# Fitting a nanobody to phosphoribosyl-ATP pyrophosphatase

A surface that mixes acids, lysines and exposed rings poses a chemical problem: a binder must cover the rings without stranding charged groups away from water or a partner. Here that surface belongs to phosphoribosyl-ATP pyrophosphatase from Planctomycetota, and the binder is a nanobody.

Target sequence: MPEDDVLNRLMSEIHNKAAQLPEKSYTTHLIRGGVEKMGAKILEEAAEVVDAAEKSTASDNDHLVYEACDVLYHLWVLLGSRGVTVDDLRRELQRREGTSGLEEKASRKAPDAT

Starting nanobody: QVQLVESGGGLVQAGGSLRLSCAASGFTVSNSFMAWYRQAPGKQRELVAAIFRRDDTMYADFVKGRFTISRGNAKNTVYLQMNSLSVEDTAVYYCATMLRPGYNLNFDYWGQGTQVTVSS

Folding the sequences together gives this model.
Amino acid sequence: MPEDDVLNRLMSEIHNKAAQLPEKSYTTHLIRGGVEKMGAKILEEAAEVVDAAEKSTASDNDHLVYEACDVLYHLWVLLGSRGVTVDDLRRELQRREGTSGLEEKASRKAPDAT
Amino acid sequence: QVQLVESGGGLVQAGGSLRLSCAASGFTVSNSFMAWYRQAPGKQRELVAAIFRRDDTMYADFVKGRFTISRGNAKNTVYLQMNSLSVEDTAVYYCATMLRPGYNLNFDYWGQGTQVTVSS
Repeated sequence: MPEDDVLNRLMSEIHNKAAQLPEKSYTTHLIRGGVEKMGAKILEEAAEVVDAAEKSTASDNDHLVYEACDVLYHLWVLLGSRGVTVDDLRRELQRREGTSGLEEKASRKAPDAT
Repeated sequence: QVQLVESGGGLVQAGGSLRLSCAASGFTVSNSFMAWYRQAPGKQRELVAAIFRRDDTMYADFVKGRFTISRGNAKNTVYLQMNSLSVEDTAVYYCATMLRPGYNLNFDYWGQGTQVTVSS
């Protein structure tokens, strides 16, 4: 996992672009459009993933993978423009996985949680 | 073979309008990042406008609402409508594309350009 870190490299690139806003960058164009624009792009690309999945065959998922990576990219732009890291995402997913059995039950039994 | 052919340039009076066309062959413009660039004498080539998937558009600050980039997907053509032209808009205008979109705007294929000359 650590040596296959392309998702971290992409997020780091987006953090750099959010700080520098280079003029010759599609990422800069998205960031300058704000959450409304970045959000619209995420939703548009998600629809393309669904369409690609309906058209894929069991032996040919290349277009589906292409569209899925476009969703990941646009999601990373929104998250990275807000300073989110891949480690933040890992910690949240690990929380759901490692604590879901016992701690989730305890949370549901204490409805007065703050 | 990817080809881009610009047309519609010419001489126009300040305040006038021109519509540039970029006819594409060897790929489909509807799914490609397309752009117009310009190069004035003694200056570097600069972005004028870009159009991305689903007709998302980007314009250079100097455009100030005067130009509109659009697609004619049935004609496999990209347009630049240029209004309120001034002498500072005199340049060779180039159409460009990238077939594998990257996150930096590094366009790989270029037309030969069309001259726009604005007289005062």

All structures and effects on binding described here come from computational prediction, not from laboratory measurement. Residues are numbered sequentially along each chain, not by an antibody scheme. Each candidate is made from the incumbent, the best design so far, and compared with it.

## R53H

Q: Does R53H weaken or strengthen the binder's grip on the target?

A: It greatly weakens the predicted grip, so the starting design stays. Arg53, in CDR2, forms salt bridges with the target's Glu45, Glu67 and Asp70 and a backbone hydrogen bond to its Lys41. With histidine, no reliable binding pose emerges. A short, mostly neutral ring probably suits this acidic cluster poorly.

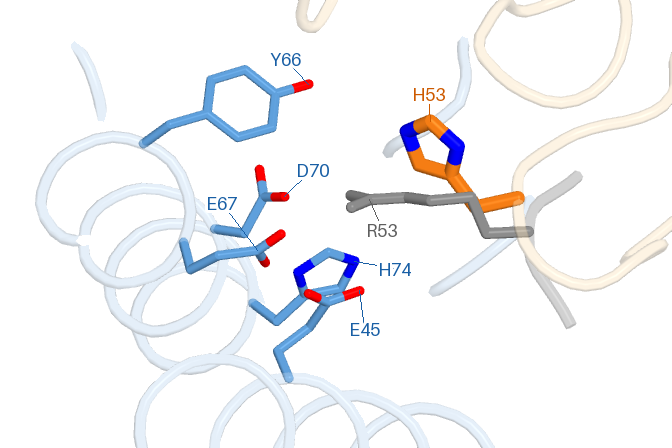
R53H, with the old side chain gray, the new one orange, and target residues including Glu45, Glu67 and Asp70 blue. Each close-up shows one of several predicted models, with close polar atoms joined by dashes; the discussion ignores those that don't recur across predictions.

## R54F and N104D

Q: Would R54F with N104D likely compromise the binder's hold?

A: Unlikely; the hold is predicted to tighten, and this candidate becomes the incumbent. In CDR2, Phe54 gives up arginine's salt bridges to the target's Glu44 and Glu48 but lies against both and against Glu45, while binder Arg53 picks up a bridge to Glu48. In CDR3, Asp104 turns a hydrogen bond with target Lys17 into a salt bridge, though it sits near the like-charged Glu13. Either change could supply the gain.

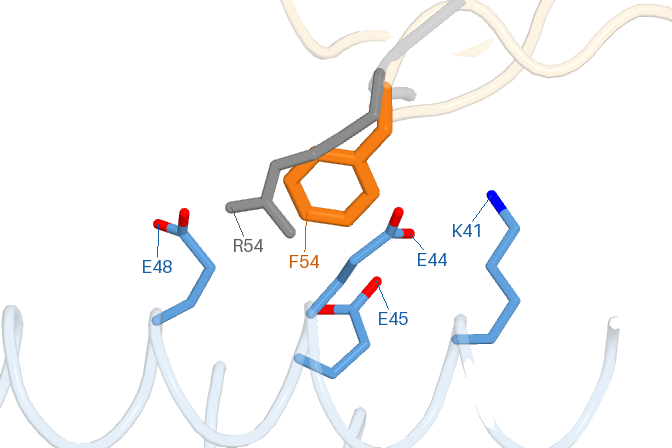
R54F beside target Lys41, Glu44, Glu45 and Glu48.

## F52I and D104Y

Q: Could you tell me whether F52I with D104Y improves affinity?

A: No, predicted affinity drops sharply, and neither change is kept. In the incumbent, Phe52 of CDR2 rests against the target's Tyr26 and His29, and Asp104 pairs with target Lys17. The candidate cannot be placed with confidence. Losing the flat ring, the charge pair or both may be responsible.

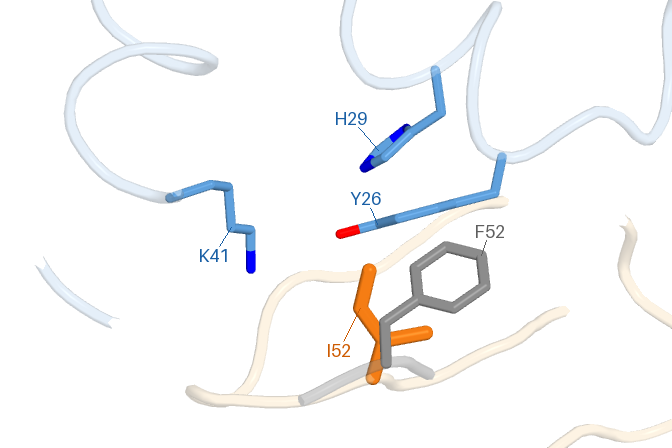
F52I with target Tyr26, His29 and Lys41.

## L105D

Q: How does L105D alter the way the binder recognises the target?

A: Modelled recognition worsens greatly, so leucine stays. Leu105, in CDR3, lies along the target's Lys24, Ser25 and Tyr26, whereas the aspartate variant has no convincing pose. A carboxylate is costly to strip of water, and this spot probably needs a nonpolar surface despite the nearby lysine.

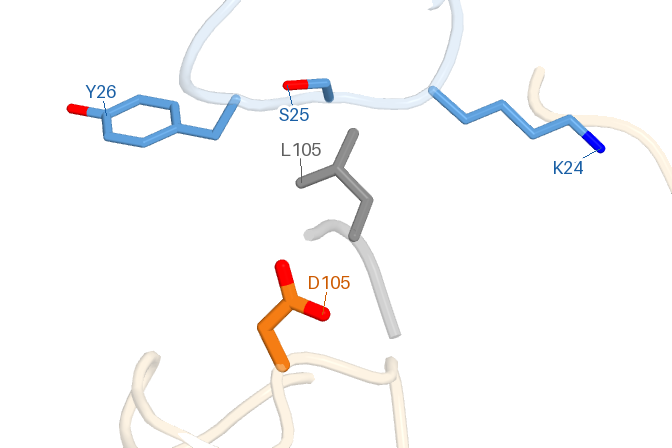
L105D laid onto the earlier design's pose, with target Lys24, Ser25 and Tyr26.

## R53Y and Y103Q

Q: How is the thermodynamic favourability of binding affected by R53Y with Y103Q?

A: It is predicted to fall steeply, and the incumbent stands. Arg53 bridges to the target's Glu45, Glu48, Glu67 and Asp70, while Tyr103 of CDR3 leans on target Leu10 and Tyr73. The candidate, which finds no dependable pose, removes both a positive charge and a packing ring, so their costs cannot be separated.

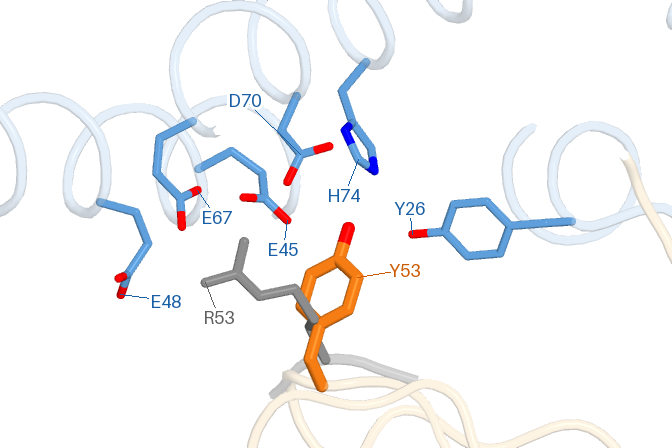
R53Y laid onto the earlier design's pose, near target Glu45, Glu48, Glu67 and Asp70.

## R53L and Y103I

Q: Is the variant with R53L and Y103I predicted to bind more strongly?

A: No, it appears to bind far more weakly and is set aside. No trustworthy complex emerges. Leu53 would offer only hydrocarbon to the target acids that arginine pairs with, and the branched Ile103 may fit target Leu10 and Tyr73 less well than a ring. Either could explain the loss.

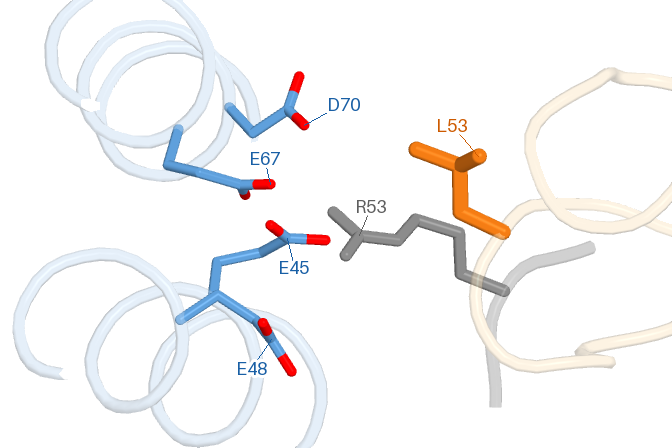
R53L among target Glu45, Glu48, Glu67 and Asp70.

## F52L

Q: Does F52L strengthen the binder's grip or weaken it?

A: It weakens the computed grip, so Phe52 remains. Leucine still touches the target's Tyr26 but no longer reaches its His29, and binder Leu105 loses contact with target Lys24. Hydrophobicity alone seems insufficient: the broad face of phenylalanine probably spans the target's rings better.

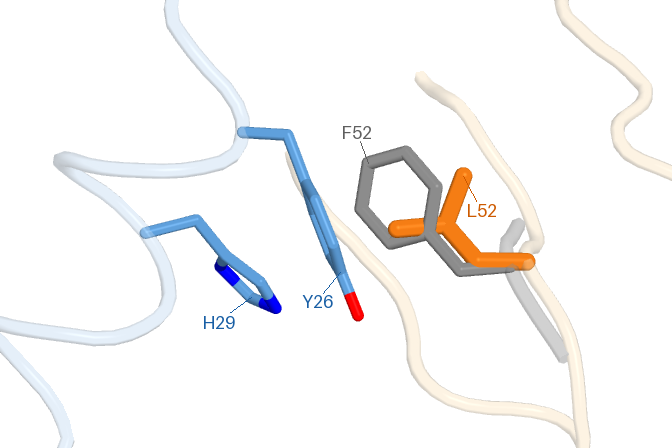
F52L beside target Tyr26 and His29.

## R53K and Y103R

Q: Would R53K with Y103R be likely to compromise the hold on the target?

A: Unlikely; the predicted hold stays about the same, and the incumbent is retained. Lys53 keeps the bridges to the target's Glu45, Glu67 and Asp70 but misses Glu48. Arg103 preserves packing against target Leu10 and Tyr73, adding a salt bridge to Glu13 and a backbone hydrogen bond with Tyr26. Both look like workable substitutes, although a gain from one could mask a loss from the other.

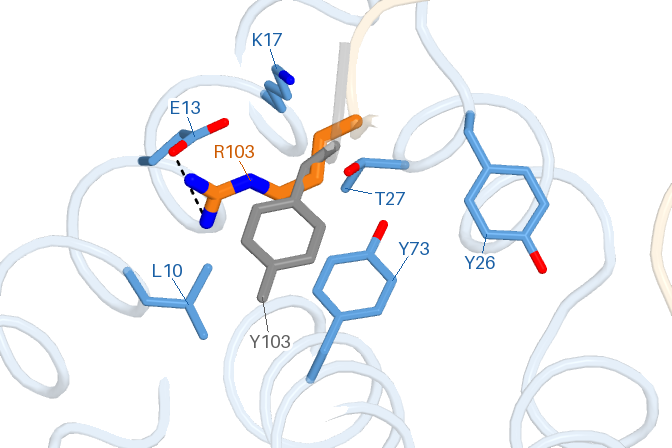
Y103R with target residues including Leu10, Glu13, Tyr26 and Tyr73.

## D56E and D104K

Q: Does D56E with D104K improve the binder's affinity?

A: No, expected affinity drops a long way, and both aspartates stay. Asp56, in CDR2, hydrogen-bonds to the target's His29 and bridges to its Lys37 and Lys41. The candidate lacks a credible pose. Glutamate keeps the charge but may be too long, while Lys104 would face target Lys17 with a like charge. The blame cannot be divided.

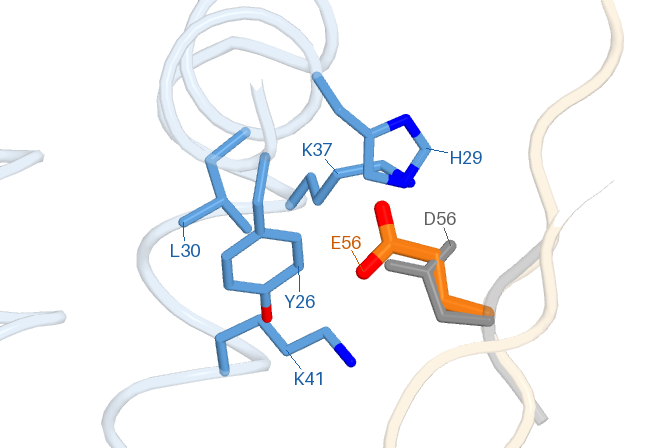
D56E laid onto the earlier design's pose, near target His29, Lys37 and Lys41.

## D56S

Q: How does D56S alter recognition of the target?

A: Predicted recognition becomes far worse, and the change is dropped. Serine can hydrogen-bond, but it cannot replace the salt bridges from Asp56 to the target's Lys37 and Lys41, and the binder's placement becomes uncertain. This single change suggests that a negative charge between those lysines matters greatly.

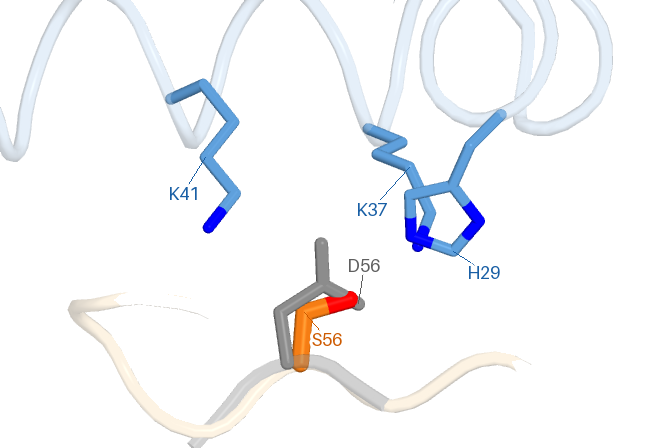
D56S laid onto the earlier design's pose, with target His29, Lys37 and Lys41.

## R53A

Q: What does R53A do to the thermodynamic favourability of binding?

A: Computed favourability goes down, so Arg53 stays. Ala53 retains the backbone hydrogen bond to target Lys41 but loses every salt bridge to the acidic cluster. The setback is milder than histidine's in the starting design, which hints that an ill-fitting ring adds a cost beyond the missing charge.

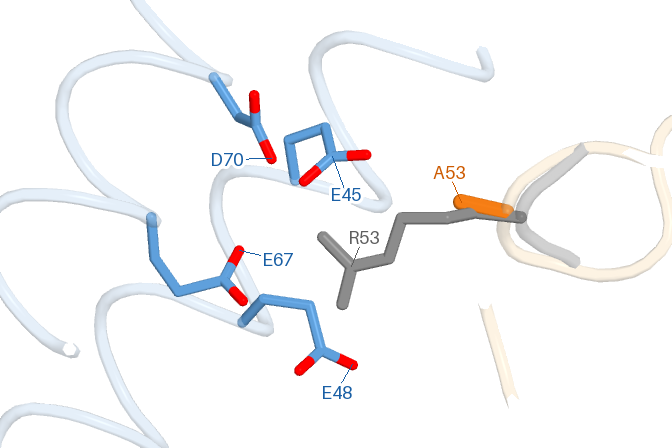
R53A with target Glu45, Glu48, Glu67 and Asp70.

## R53N

Q: Is the R53N variant predicted to bind the target more strongly?

A: No, it appears to bind more weakly and is not kept. Asn53 holds the backbone bond to target Lys41 and hydrogen-bonds to target Glu45, but arginine's salt bridges are gone. A neutral donor apparently cannot stand in for a cation among so many carboxylates.

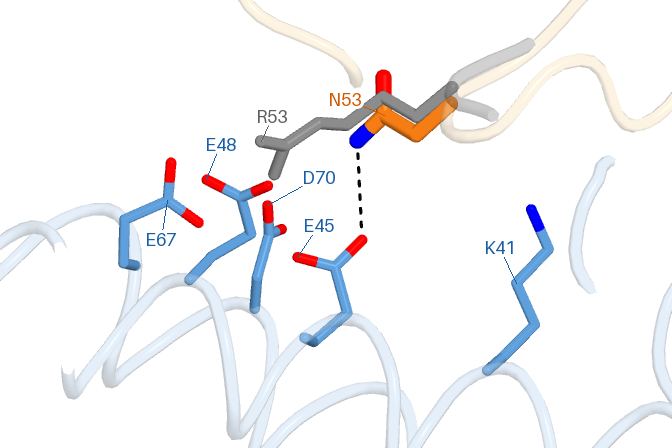
R53N with target Lys41, Glu45, Glu48, Glu67 and Asp70.

## F33W

Q: Could you advise whether F33W weakens or strengthens the grip?

A: It strengthens the predicted grip, and Trp33 is carried forward. This CDR1 residue sits against the target's Tyr26 before and after the change, while binder Leu105 loses its own contact with that tyrosine. The larger indole may cover the ring more fully, though the contacts alone do not explain the gain.

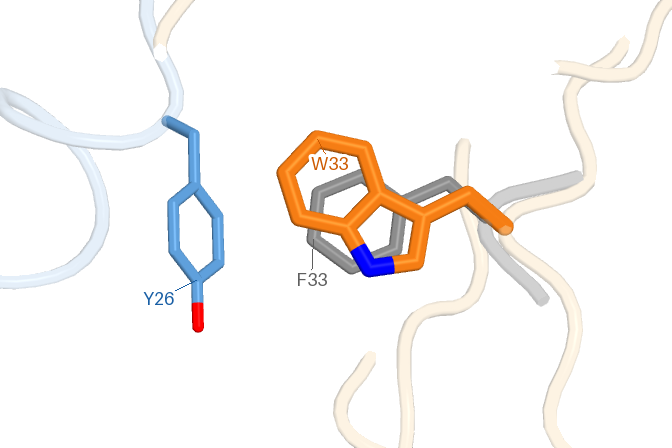
F33W beside target Tyr26.

## W33M and T57H

Q: Would W33M with T57H likely compromise the binder's hold?

A: Yes, the modelled hold loosens, and the incumbent stands. Met33 still meets target Tyr26, and CDR2 position 57 only grazes target His29 with either side chain. Binder Leu105 gains contact with target Ser25, and framework Asp61 is no longer near the target's like-charged Glu23, yet these do not compensate. Losing the aromatic face at 33 is a plausible cause, but His57 cannot be excluded.

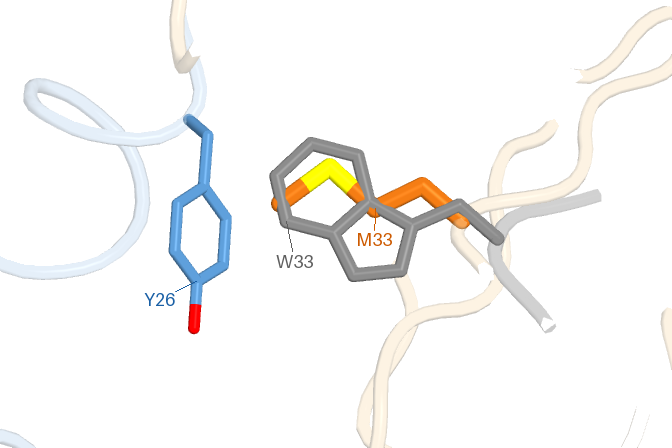
W33M beside target Tyr26.

## R53K and G102S

Q: Can you tell me whether R53K with G102S improves affinity?

A: Yes, predicted affinity improves, and both changes enter the incumbent. Lys53 bridges to the target's Glu45, Glu67 and Asp70, giving up Glu48. Position 102, in CDR3, makes no lasting target contact as glycine or serine. Nearby, however, binder Tyr103 trades target Leu10 for packing and a backbone hydrogen bond with target Tyr26, and binder Leu105 gains target Ser25. Serine may restrict the loop usefully, though this pair alone cannot show that.

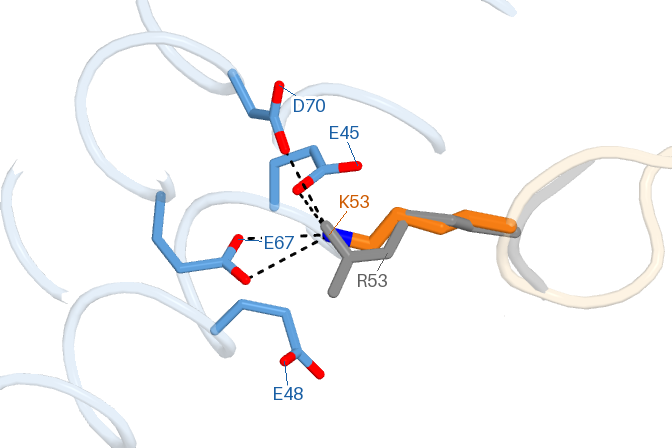
R53K among target Glu45, Glu48, Glu67 and Asp70.

## K53R

Q: How does K53R alter the way the binder recognises the target?

A: Predicted recognition is essentially unchanged, so Lys53 stays. Arginine restores the bridge to target Glu48 and keeps the others, without evident benefit. Since the two cations perform alike here, the preceding gain probably comes from G102S, perhaps through the shape of CDR3.

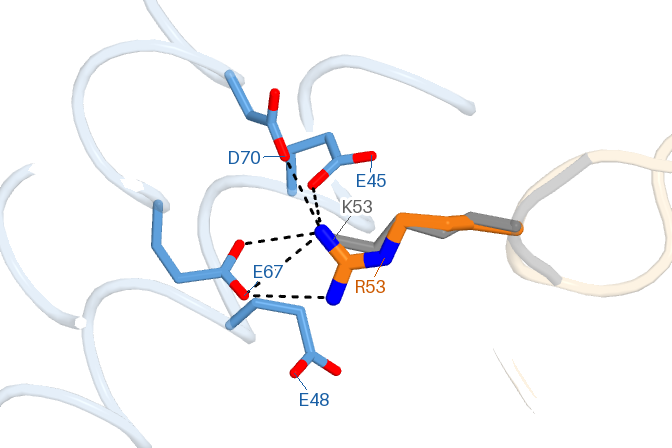
K53R among target Glu45, Glu48, Glu67 and Asp70.

## F52Y and Y103F

Q: How is the favourability of binding affected by F52Y with Y103F?

A: It is computed to go down sharply, and neither change is kept. No well-defined pose remains. An added hydroxyl at 52 might crowd the target's Tyr26 and His29, while removing one at 103 might alter how that ring sits against target Tyr26 and Tyr73. The incumbent's contacts do not settle which matters.

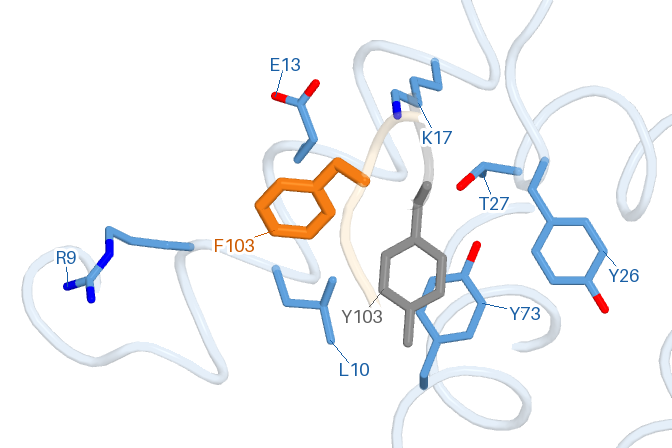
Y103F with target residues including Leu10, Glu13, Tyr26 and Tyr73.

## What the target wants from a binder

The best design overall carries F33W, R53K, R54F, G102S and N104D. It is predicted to bind far better than the start, with moderate confidence in the modelled interface.

Final sequence: QVQLVESGGGLVQAGGSLRLSCAASGFTVSNSWMAWYRQAPGKQRELVAAIFKFDDTMYADFVKGRFTISRGNAKNTVYLQMNSLSVEDTAVYYCATMLRPSYDLNFDYWGQGTQVTVSS

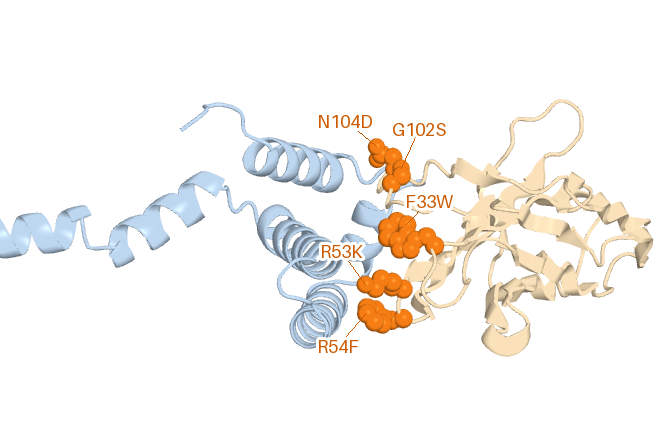
The whole final complex, with the target pale blue, the binder pale orange and side chains that differ from the start as orange spheres.

The predictions favor matched charges in CDR2: lysine or arginine at 53 for the target's Glu45, Glu67 and Asp70, and aspartate at 56 for its His29, Lys37 and Lys41. Around target Tyr26 they favor broad rings, with tryptophan at 33 and phenylalanine at 52. Binder Phe54, lying along the target's glutamates, and Asp104, paired with target Lys17, are supported only as a pair.

Elsewhere in CDR3, they favor leucine at 105 against target Lys24 and Ser25, and probably serine at 102, although it has no stable target contact. Tyrosine at 103 packs against target Tyr26 and Tyr73, and arginine appears tolerated there alongside Lys53.

The clearest things to avoid, by these predictions, are a neutral residue at 53, serine at 56, leucine in place of the ring at 52, and an acid at 105. Even conservative changes deserve caution, since F52Y and Y103F together are predicted to cost a great deal.